# Minibinder against a DUF934 domain-containing protein

The target is a DUF934 domain-containing protein from Granulosicoccus.

Target sequence: MPLLRNGQLVSKNPWVRLEDDADYPLQSTDASAAQAPVLASLTRFLALQAVGSHTVSGVYLAPEDDVQLLAGHLHRIQLIVIDFPKFTDGRGYSQARMLRDHFHFSGELRASGDIRPDQLLFMARAGIDAFEFTEAPDELLVKQILSRFRVNYQPSYALPVAG

Starting binder: SRMAELLKDLVDRLMEKYRQDFGWLRDLIEDMAEIVPADRLYERVREVLEDYAENGYPGYPEQPSLEEVERLLEEVERRR

Backbone model:
């Protein structure tokens, strides 16, 4: 899957998704082991936290998931993936805004699923800084959109002028 | 733009009538109007609203008919 991060297509996506019913070690493996970082569903992540396992540092959010449940765990999380099952489903924008504006999550916030290039600016303004596409996007279109994002990302208010 | 204002008004009317939270769509219209032509913006909003009319939206039990959505979109086209 092509991954766009911080305005650049990235050749590496080391994260693997742990399915809810998959076996996973509860203990931390040794620090020298080259293991792929793992993301899990919100439910699986919370279950692992409840038994004292902190080895999973990524969370996959379905649109119905309540980000409030992550509030005390965000310092242990490096990646949150927000699922957009249809481009017409806007619940992920609310999740992104809450994570950034209310909870001040500073890690990677990644959009995945049915995402369209002409929504990238809005997603970026909601605080999403990574985009996982199902097919390679038109690179020229992406660059054009991201050039507009750099101009529009600054929160400064312009004085009332034409344009 | 003129198209963006007409589409936001349409969205606002649907939100009021059906108690639907389309605030994200309203905001998307603002952002898209800065980067895509009016016809592209219109097509994206039509895709969203037609999907809503055909399939609904989880947690919202009432929805417009496809005929109502198409009538409203035709009014936007006439006034652009």
């Amino acid at each position: 899957m092509p991954l766009l991060r911080n305005g650049q297509l990235v050749s590496k996506n080391p994260w693997v998704r742990l399915e809810d019913d998959a076996d996973y070690p509860l203990q931390s493996t040794d620090a020298s082991a080259a293991q792929a970082p793992v993301l899990a569903s919100l439910t699986r992540f919370l279950a692992l936290q409840a038994v004292g396992s902190h080895t999973v540092s990524g969370v996959y959010l379905a649109p119905e998931d309540d980000v409030q449940l992550l509030a005390g765990h965000l310092h242990r999380i490096q990646l949150i993936v927000i699922d957009f099952p249809k481009f017409t489903d806007g619940r992920g924008y609310s999740q992104a805004r809450m994570l950034r504006d209310h909870f001040h999550f500073s890690g990677e916030l990644r959009a995945s699923g049915d995402i369209r290039p002409d929504q990238l600016l809005f997603m970026a303004r909601a605080g999403i800084d990574a985009f996982e596409f199902t097919e390679a996007p038109d690179e020229l279109l992406v660059k054009q959109i991201l050039s507009r994002f750099r101009v529009n990302y600054q929160p400064s208010y312009a004085l009332p002028v034409a344009g | 733009s003129r198209m963006a204002e007409l589409l936001k008004d349409l969205v606002d009317r649907l939100m009021e009538k059906y108690r639907q939270d389309f605030g994200w769509l309203r905001d998307l219209i603002e952002d898209m109007a800065e980067i895509v032509p009016a016809d592209r913006l219109y097509e994206r909003v039509r895709e969203v609203l037609e999907d809503y009319a055909e399939n609904g939206y989880p947690g919202y039990p009432e929805q417009p008919s496809l005929e109502e959505v198409e009538r409203l979109l035709e009014e936007v086209e006439r006034r652009r």

Every structure and every outcome below is computed by a model, and no experiment has yet checked any of them.

## Trial 1: E47M

The substitution is E47M, in helix 3 of the binder. In the parent, here the starting binder, E47 lies against the target's F87, an aromatic residue that offers an acid little to pair with.

Predicted affinity is essentially unchanged, so E47M is not carried forward and the starting binder remains the parent. M47 still lies against F87. Elsewhere, binder W24 loses its contact with target T88, and binder Y57 loses its hydrogen bond to the backbone of target G90. A nonpolar side chain should suit F87 better than an acid does, but these losses may offset that.

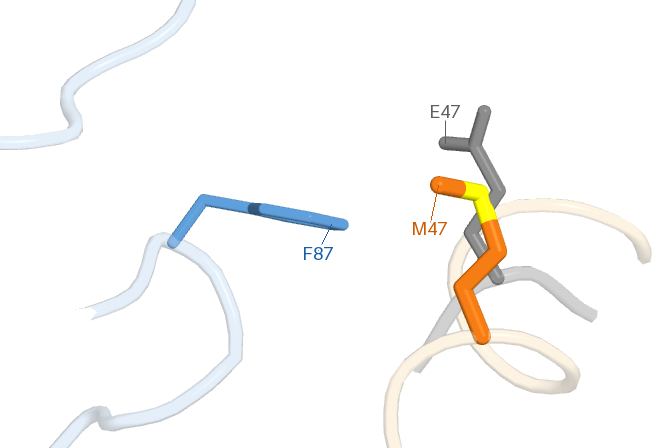
Close-up of E47M, with the old side chain in gray, the new one in orange and the target's F87 in blue. These views use one predicted model apiece and draw its polar contacts as dashes; the discussion ignores those that don't recur across predictions.

## Trial 2: D31E

D31E lengthens an acidic side chain in helix 2. D31 forms a salt bridge with the target's R125 and also touches F122 beside it.

The variant and its parent are level by the score, and the starting binder stays in place. E31 keeps the salt bridge with R125, adds one with target R97 and still touches F122. The negative charge is preserved, which probably explains why so little changes.

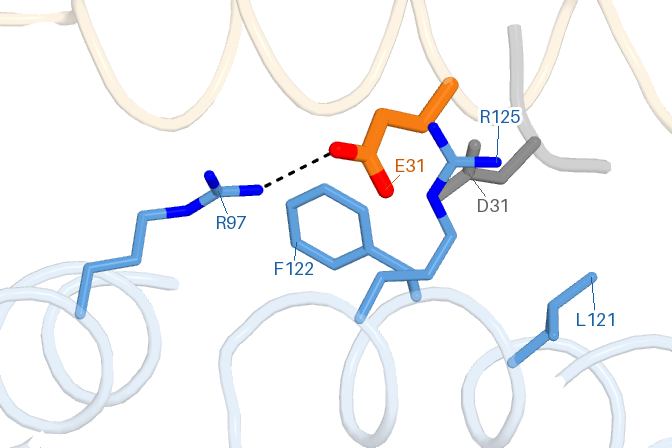
Close-up of D31E, with the target's R97, L121, F122 and R125.

## Trial 3: I35V

This substitution trims a nonpolar side chain in helix 2. I35 sits against the target's L121 and the side chain of R148.

The predicted effect is positive, and the I35V design becomes the parent. V35 now contacts target F122 instead. Binder Y57 picks up target R91, while W24 gives up T88. Valine stays nonpolar and is slightly smaller, so it may simply fit better here, but the contacts alone don't settle the reason.

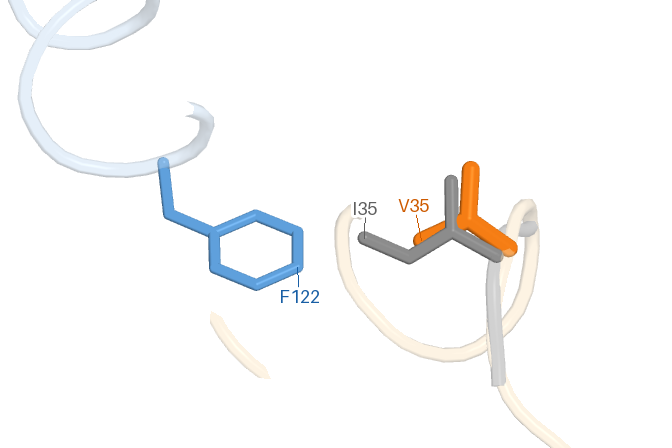
Close-up of I35V, with the old binder laid onto the new pose and the target's F122 drawn.

## Trial 4: W24Y and D51Y

Two substitutions come together. W24Y, in helix 2, replaces a large aromatic side chain that rests on the target's G90, R91 and Y93. D51Y, in helix 3, replaces an acid that forms a salt bridge with target K86 and a hydrogen bond with T88.

The double variant scores far below the parent, which is kept. The model can't place either tyrosine reliably against the target. Tyrosine is neutral, so the charge pairing with K86 is gone, a likely part of the loss. The share due to W24Y can't be separated.

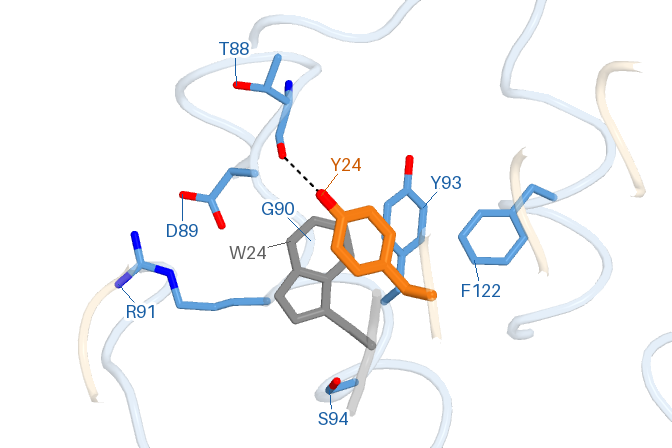
Close-up of W24Y, with the target's T88, D89, G90, R91, Y93, S94 and F122.

## Trial 5: D27N and V48T

D27N, in helix 2, swaps an acid for its neutral amide; D27 forms a salt bridge with the target's R97. V48T, in helix 3, puts a polar side chain where V48 rests against target T88.

Predicted affinity is lower, and neither substitution is kept. N27 has only a slight contact with R97, and T48 has little more with T88. Binder L28 gains target Y93, and Y57 gains a hydrogen bond to the backbone of T88, without making up the difference. Losing the charge at 27 and nonpolar surface at 48 are both plausible causes, but the pair is tested only as a unit.

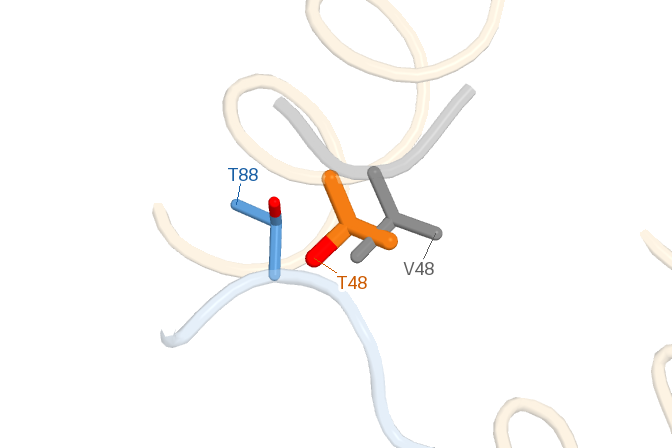
Close-up of V48T, with the target's T88.

## Trial 6: R44Q and D51S

Both substitutions fall in helix 3, and both remove a charge. R44 touches the target's F87 and forms a salt bridge with D118. D51 pairs with target K86 and hydrogen-bonds to T88.

By the score this variant is greatly inferior, so the I35V design continues as the parent. Neither Q44 nor S51 settles into a position the model trusts. Glutamine and serine are polar but uncharged, and the loss of two salt bridges fits the drop, though the contribution of each stays unknown.

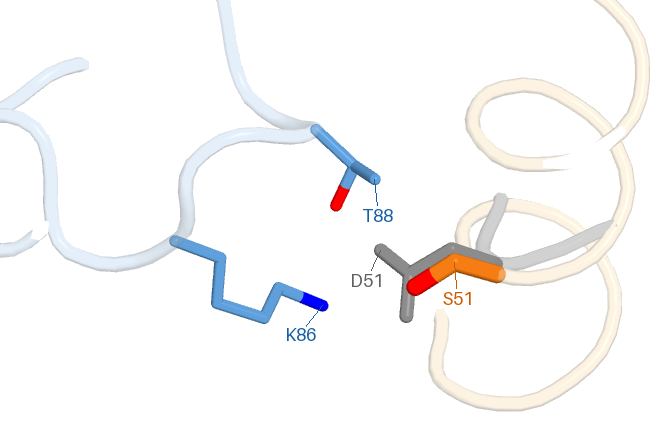
Close-up of D51S, with the variant laid onto the earlier design's pose and the target's K86 and T88 drawn.

## Trial 7: R44F

R44F is made alone. As before, R44 touches the target's F87 and forms a salt bridge with D118; phenylalanine can keep the first kind of contact but not the second.

The variant is superior by a large margin in predicted affinity, and it becomes the parent. The binder settles differently on the target, with F44 against Q119 and F122. W24 regains T88, L28 reaches Y93 and M32 reaches R125. In exchange, the salt bridges from binder D31 and E34 to target R125 disappear. The likely reason is that a large nonpolar ring suits the aromatic surface here better than a charge does.

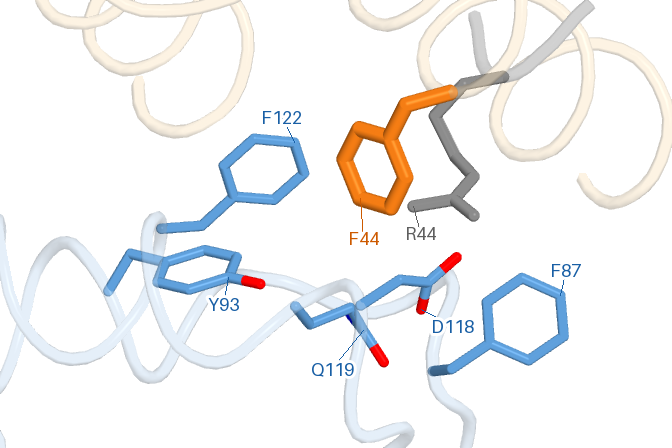
Close-up of R44F, with the target's F87, Y93, D118, Q119 and F122.

## Trial 8: N55R and Y57L

N55R sits near the end of helix 3, and Y57L in the loop that follows. In the parent both positions are at the margin of the interface: N55 grazes the target's K86, and Y57 grazes D89.

The predicted effect is strongly negative, and the R44F design remains the parent. R55 places a positive charge near K86, also positive, and L57 finds no lasting contact. The binder shifts as well: D31 trades its salt bridge with target R97 for one with R125, and W24 loses R91. Repulsion between R55 and K86 is a reasonable suspect, but Y57L may contribute too.

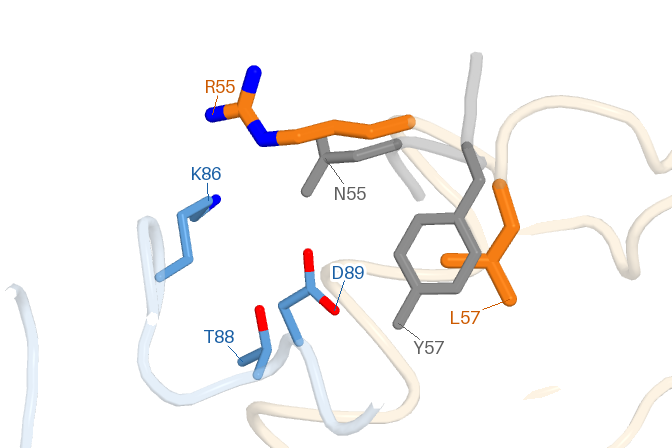
Close-up of N55R and Y57L, with the target's K86, T88 and D89.

## Trial 9: F44Y and Y57R

F44Y adds a hydroxyl to the ring that lies against the target's Q119 and F122. Y57R replaces the loop tyrosine, whose only contact is a light one with D89.

The pair scores below the parent, and neither substitution goes forward. Y44 forms hydrogen bonds with the backbone of target F87 and with Q119, but it no longer touches F122. R57 makes no lasting contact, despite the acidic D89 nearby. One reading is that the more polar ring gives up nonpolar contact that the new hydrogen bonds don't repay, although Y57R may carry some of the loss.

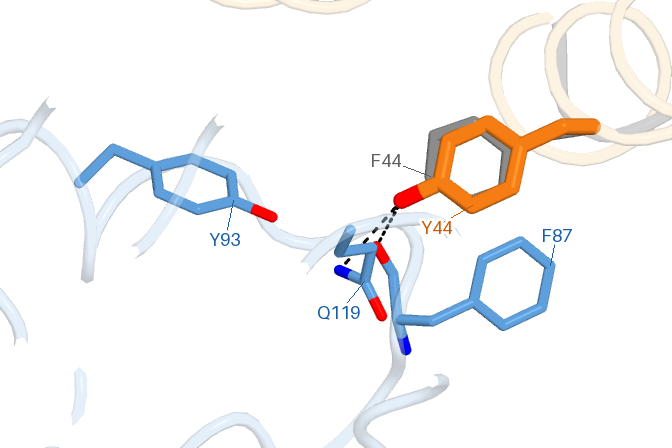
Close-up of F44Y, with the old binder laid onto the new pose and the target's F87, Y93 and Q119 drawn.

## Trial 10: G56Q and Y57F

Both substitutions are in the loop after helix 3. G56 has no lasting contact with the target, while Y57 lightly touches D89. Y57F removes only the hydroxyl.

Predicted affinity comes out lower, leaving the parent unchanged. Q56 finds nothing to hold, and F57 moves to a light contact with target R91. The binder shifts again, with W24 losing both T88 and R91 and D31 losing its salt bridge with R97. Those losses are consistent with the result, but which substitution causes them is unclear.

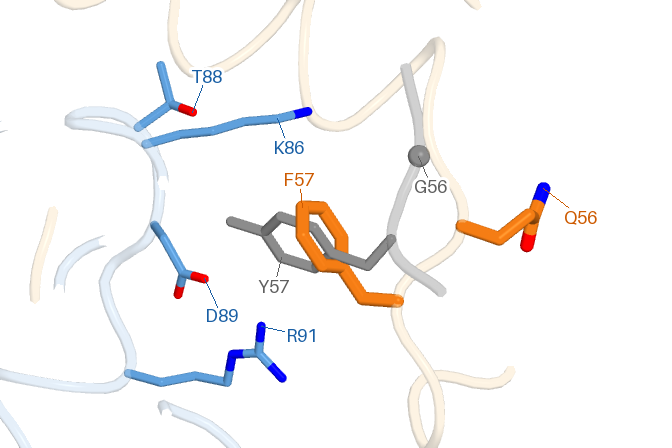
Close-up of Y57F and G56Q, with the target's K86, T88, D89 and R91.

## Trial 11: D31V and V48L

D31V, in helix 2, exchanges an acid for a nonpolar side chain; in the parent, D31 forms a salt bridge with the target's R97. V48L, in helix 3, enlarges a nonpolar side chain that rests against T88.

The double variant scores above the parent and replaces it. V31 lies against target L121 and F122, and L48 covers F87 as well as T88. After a shift in the pose, D27 touches F122, M32 touches D118 and E34 forms a salt bridge with R125. Added nonpolar contact at both positions probably helps, but the gain belongs to the pair.

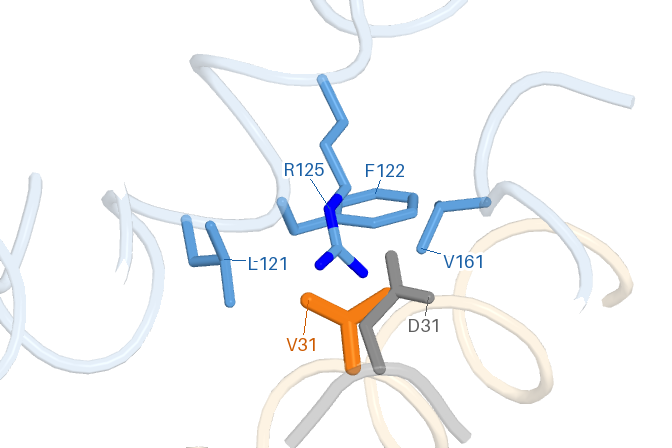
Close-up of D31V, with the old binder laid onto the new pose and the target's L121, F122, R125 and V161 drawn.

## Trial 12: N55G

N55G removes the side chain near the end of helix 3, where N55 makes only a slight contact with the target's K86.

This variant is far inferior by the score and is dropped. G55 grazes K86 much as N55 does, and binder Y57 even gains a contact with target D89. Nothing in the contacts explains so large a loss.

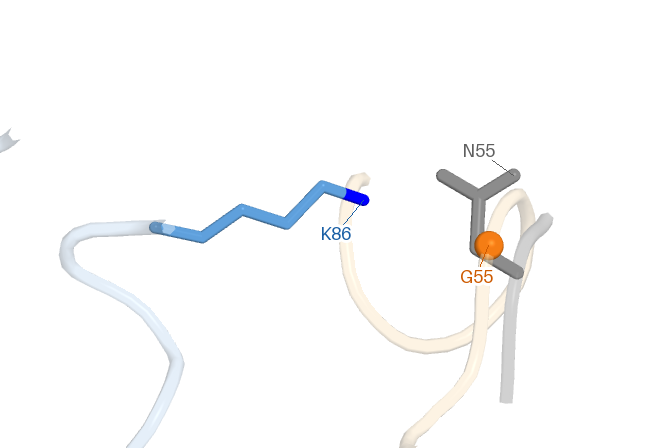
Close-up of N55G, with the target's K86.

## Trial 13: F44Q

Position 44 now changes alone, from an aromatic side chain to a polar one. In the current parent, F44 lies against the target's F87, D118 and Q119.

Predicted affinity falls steeply, so F44 stays. Q44 keeps only a faint contact with D118. The binder shifts, and D27 regains a salt bridge with target R97, yet V31 loses L121 and M32 loses D118. Glutamine can't supply the broad nonpolar surface of a phenylalanine ring, which probably accounts for much of the drop.

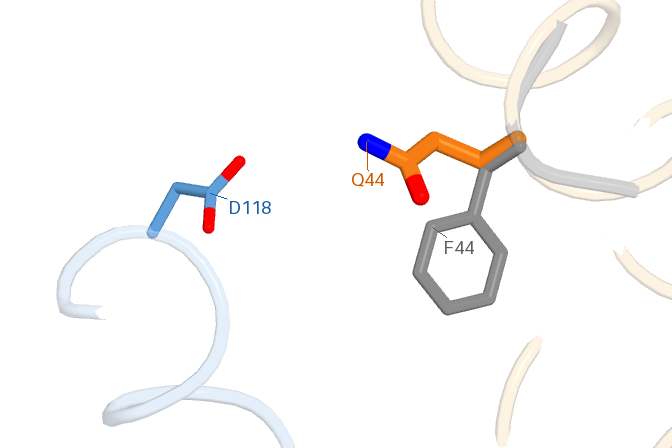
Close-up of F44Q, with the old binder laid onto the new pose and the target's D118 drawn.

## Trial 14: E47F

E47F returns to a position tried earlier, now in a different setting. In the current parent, E47 touches the target's F87 and also forms a salt bridge with R116.

The predicted effect is negative and large, and the parent holds. F47 has no dependable position at the interface. Phenylalanine might seem a natural partner for F87, but it can't pair with the charge of R116, which is a likely cost. E47M, by contrast, was tried when the parent had no such salt bridge to lose.

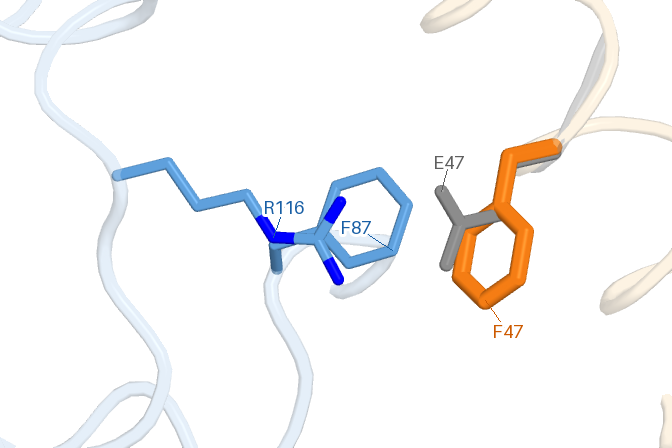
Close-up of E47F, with the variant laid onto the earlier design's pose and the target's F87 and R116 drawn.

## Trial 15: R40K and Y57F

R40K, in helix 3, keeps the positive charge but changes the group that carries it. R40 forms a salt bridge with the target's D118 and also touches L141. Y57F removes the hydroxyl of a loop tyrosine that now hydrogen-bonds to the backbone of G90.

The pair lands far below the parent, and both substitutions are discarded. K40 only skims D118, and F57 only skims T88. Binder V35, F44 and L48 each lose a contact too. Phenylalanine can't make the side-chain hydrogen bond that Y57 makes, and lysine holds D118 less well in this model; the trial doesn't show which matters more.

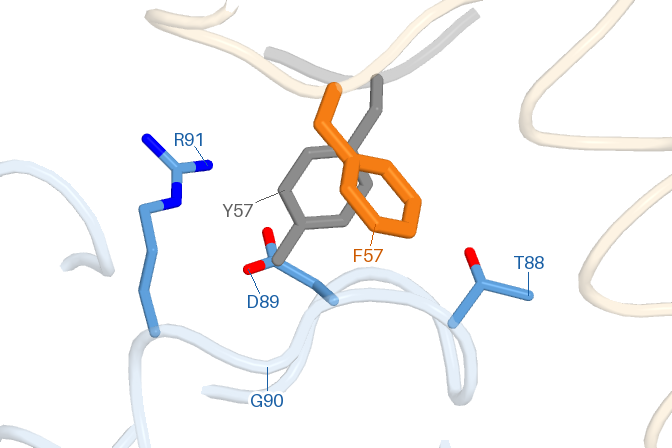
Close-up of Y57F, with the target's T88, D89, G90 and R91.

## Trial 16: M32Q

M32Q, in helix 2, makes a nonpolar side chain polar. M32 rests against the target's D118.

Predicted affinity is much lower, and M32 is retained. Yet Q32 appears better connected: it hydrogen-bonds to the backbone of target D118, L121 and F122, and it touches Q119 too. The contacts therefore don't explain the result, and they show that a longer list of them need not mean a better score.

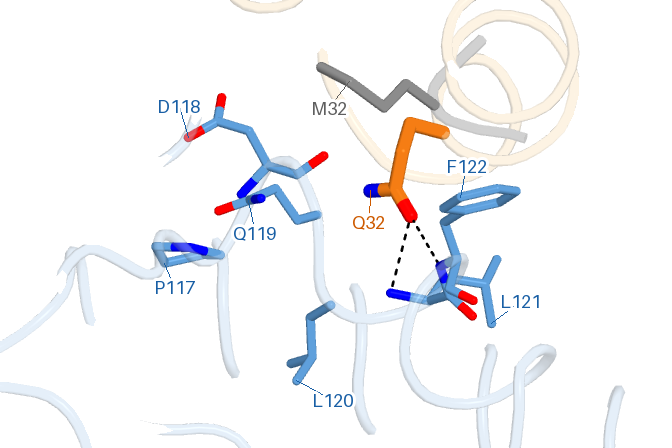
Close-up of M32Q, with the target's P117, D118, Q119, L120, L121 and F122.

## Trial 17: F44L

F44L keeps position 44 nonpolar but gives up the aromatic ring. F44 lies against the target's F87, D118 and Q119.

The variant scores far below its parent and is rejected. L44 has no position the model is sure of. Since leucine is also nonpolar, the smaller size and missing ring are the likely difference.

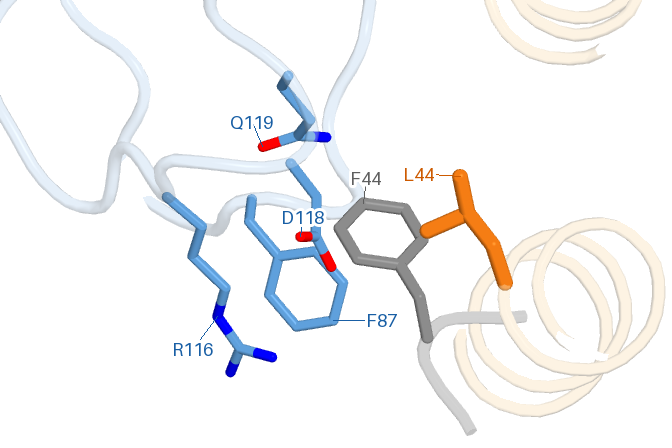
Close-up of F44L, with the target's F87, R116, D118 and Q119.

## The final design

The best design is the one from trial 11, carrying I35V, R44F, D31V and V48L. Its predicted affinity is far higher than that of the starting binder.

Final binder: SRMAELLKDLVDRLMEKYRQDFGWLRDLIEVMAEVVPADRLYEFVRELLEDYAENGYPGYPEQPSLEEVERLLEEVERRR

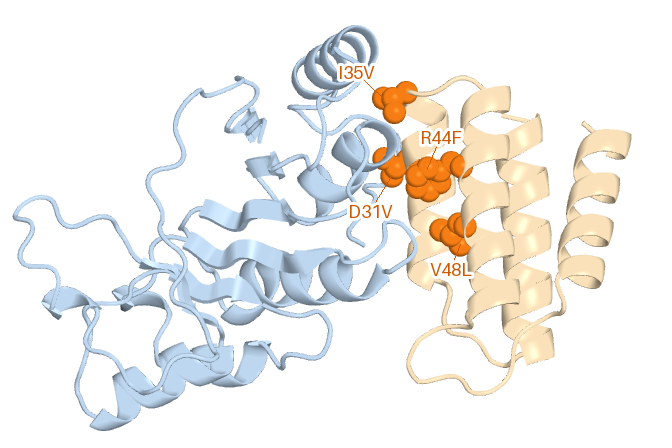
The whole final complex, with the target in pale blue, the binder in pale orange and the side chains that differ from the start as orange spheres.

## What this target wants from a binder

The predictions favor two binder helices that set nonpolar side chains against the target's F87, L121 and F122, with charged side chains pairing around them.

Position 44 gives the clearest lesson. Phenylalanine is favored there: it far outscores the original arginine, and glutamine and leucine, each tried alone, cost a great deal. Tyrosine also scores lower, though only alongside a change at 57. At 35, valine is favored over isoleucine. Valine at 31 and leucine at 48 are favored as a pair, so their separate shares are unknown. Methionine is favored over glutamine at 32, even though glutamine makes more polar contacts.

Charge seems to matter at the edges. The model favors keeping E47 where it can pair with target R116, and phenylalanine there is costly. D51 pairs with target K86, and R40 with D118. Every variant that alters either one scores far lower, but always with a second change, so these are weaker lessons. The same caution covers W24 and D27.

In the region after helix 3, the predictions favor leaving N55 alone, since glycine there is costly for reasons the contacts don't show. They also favor keeping Y57, whose hydroxyl can reach the backbone of target G90, although it is never changed by itself. The main things to avoid are a polar or smaller side chain at 44, the loss of a charge that already has a partner, and a new positive charge near K86.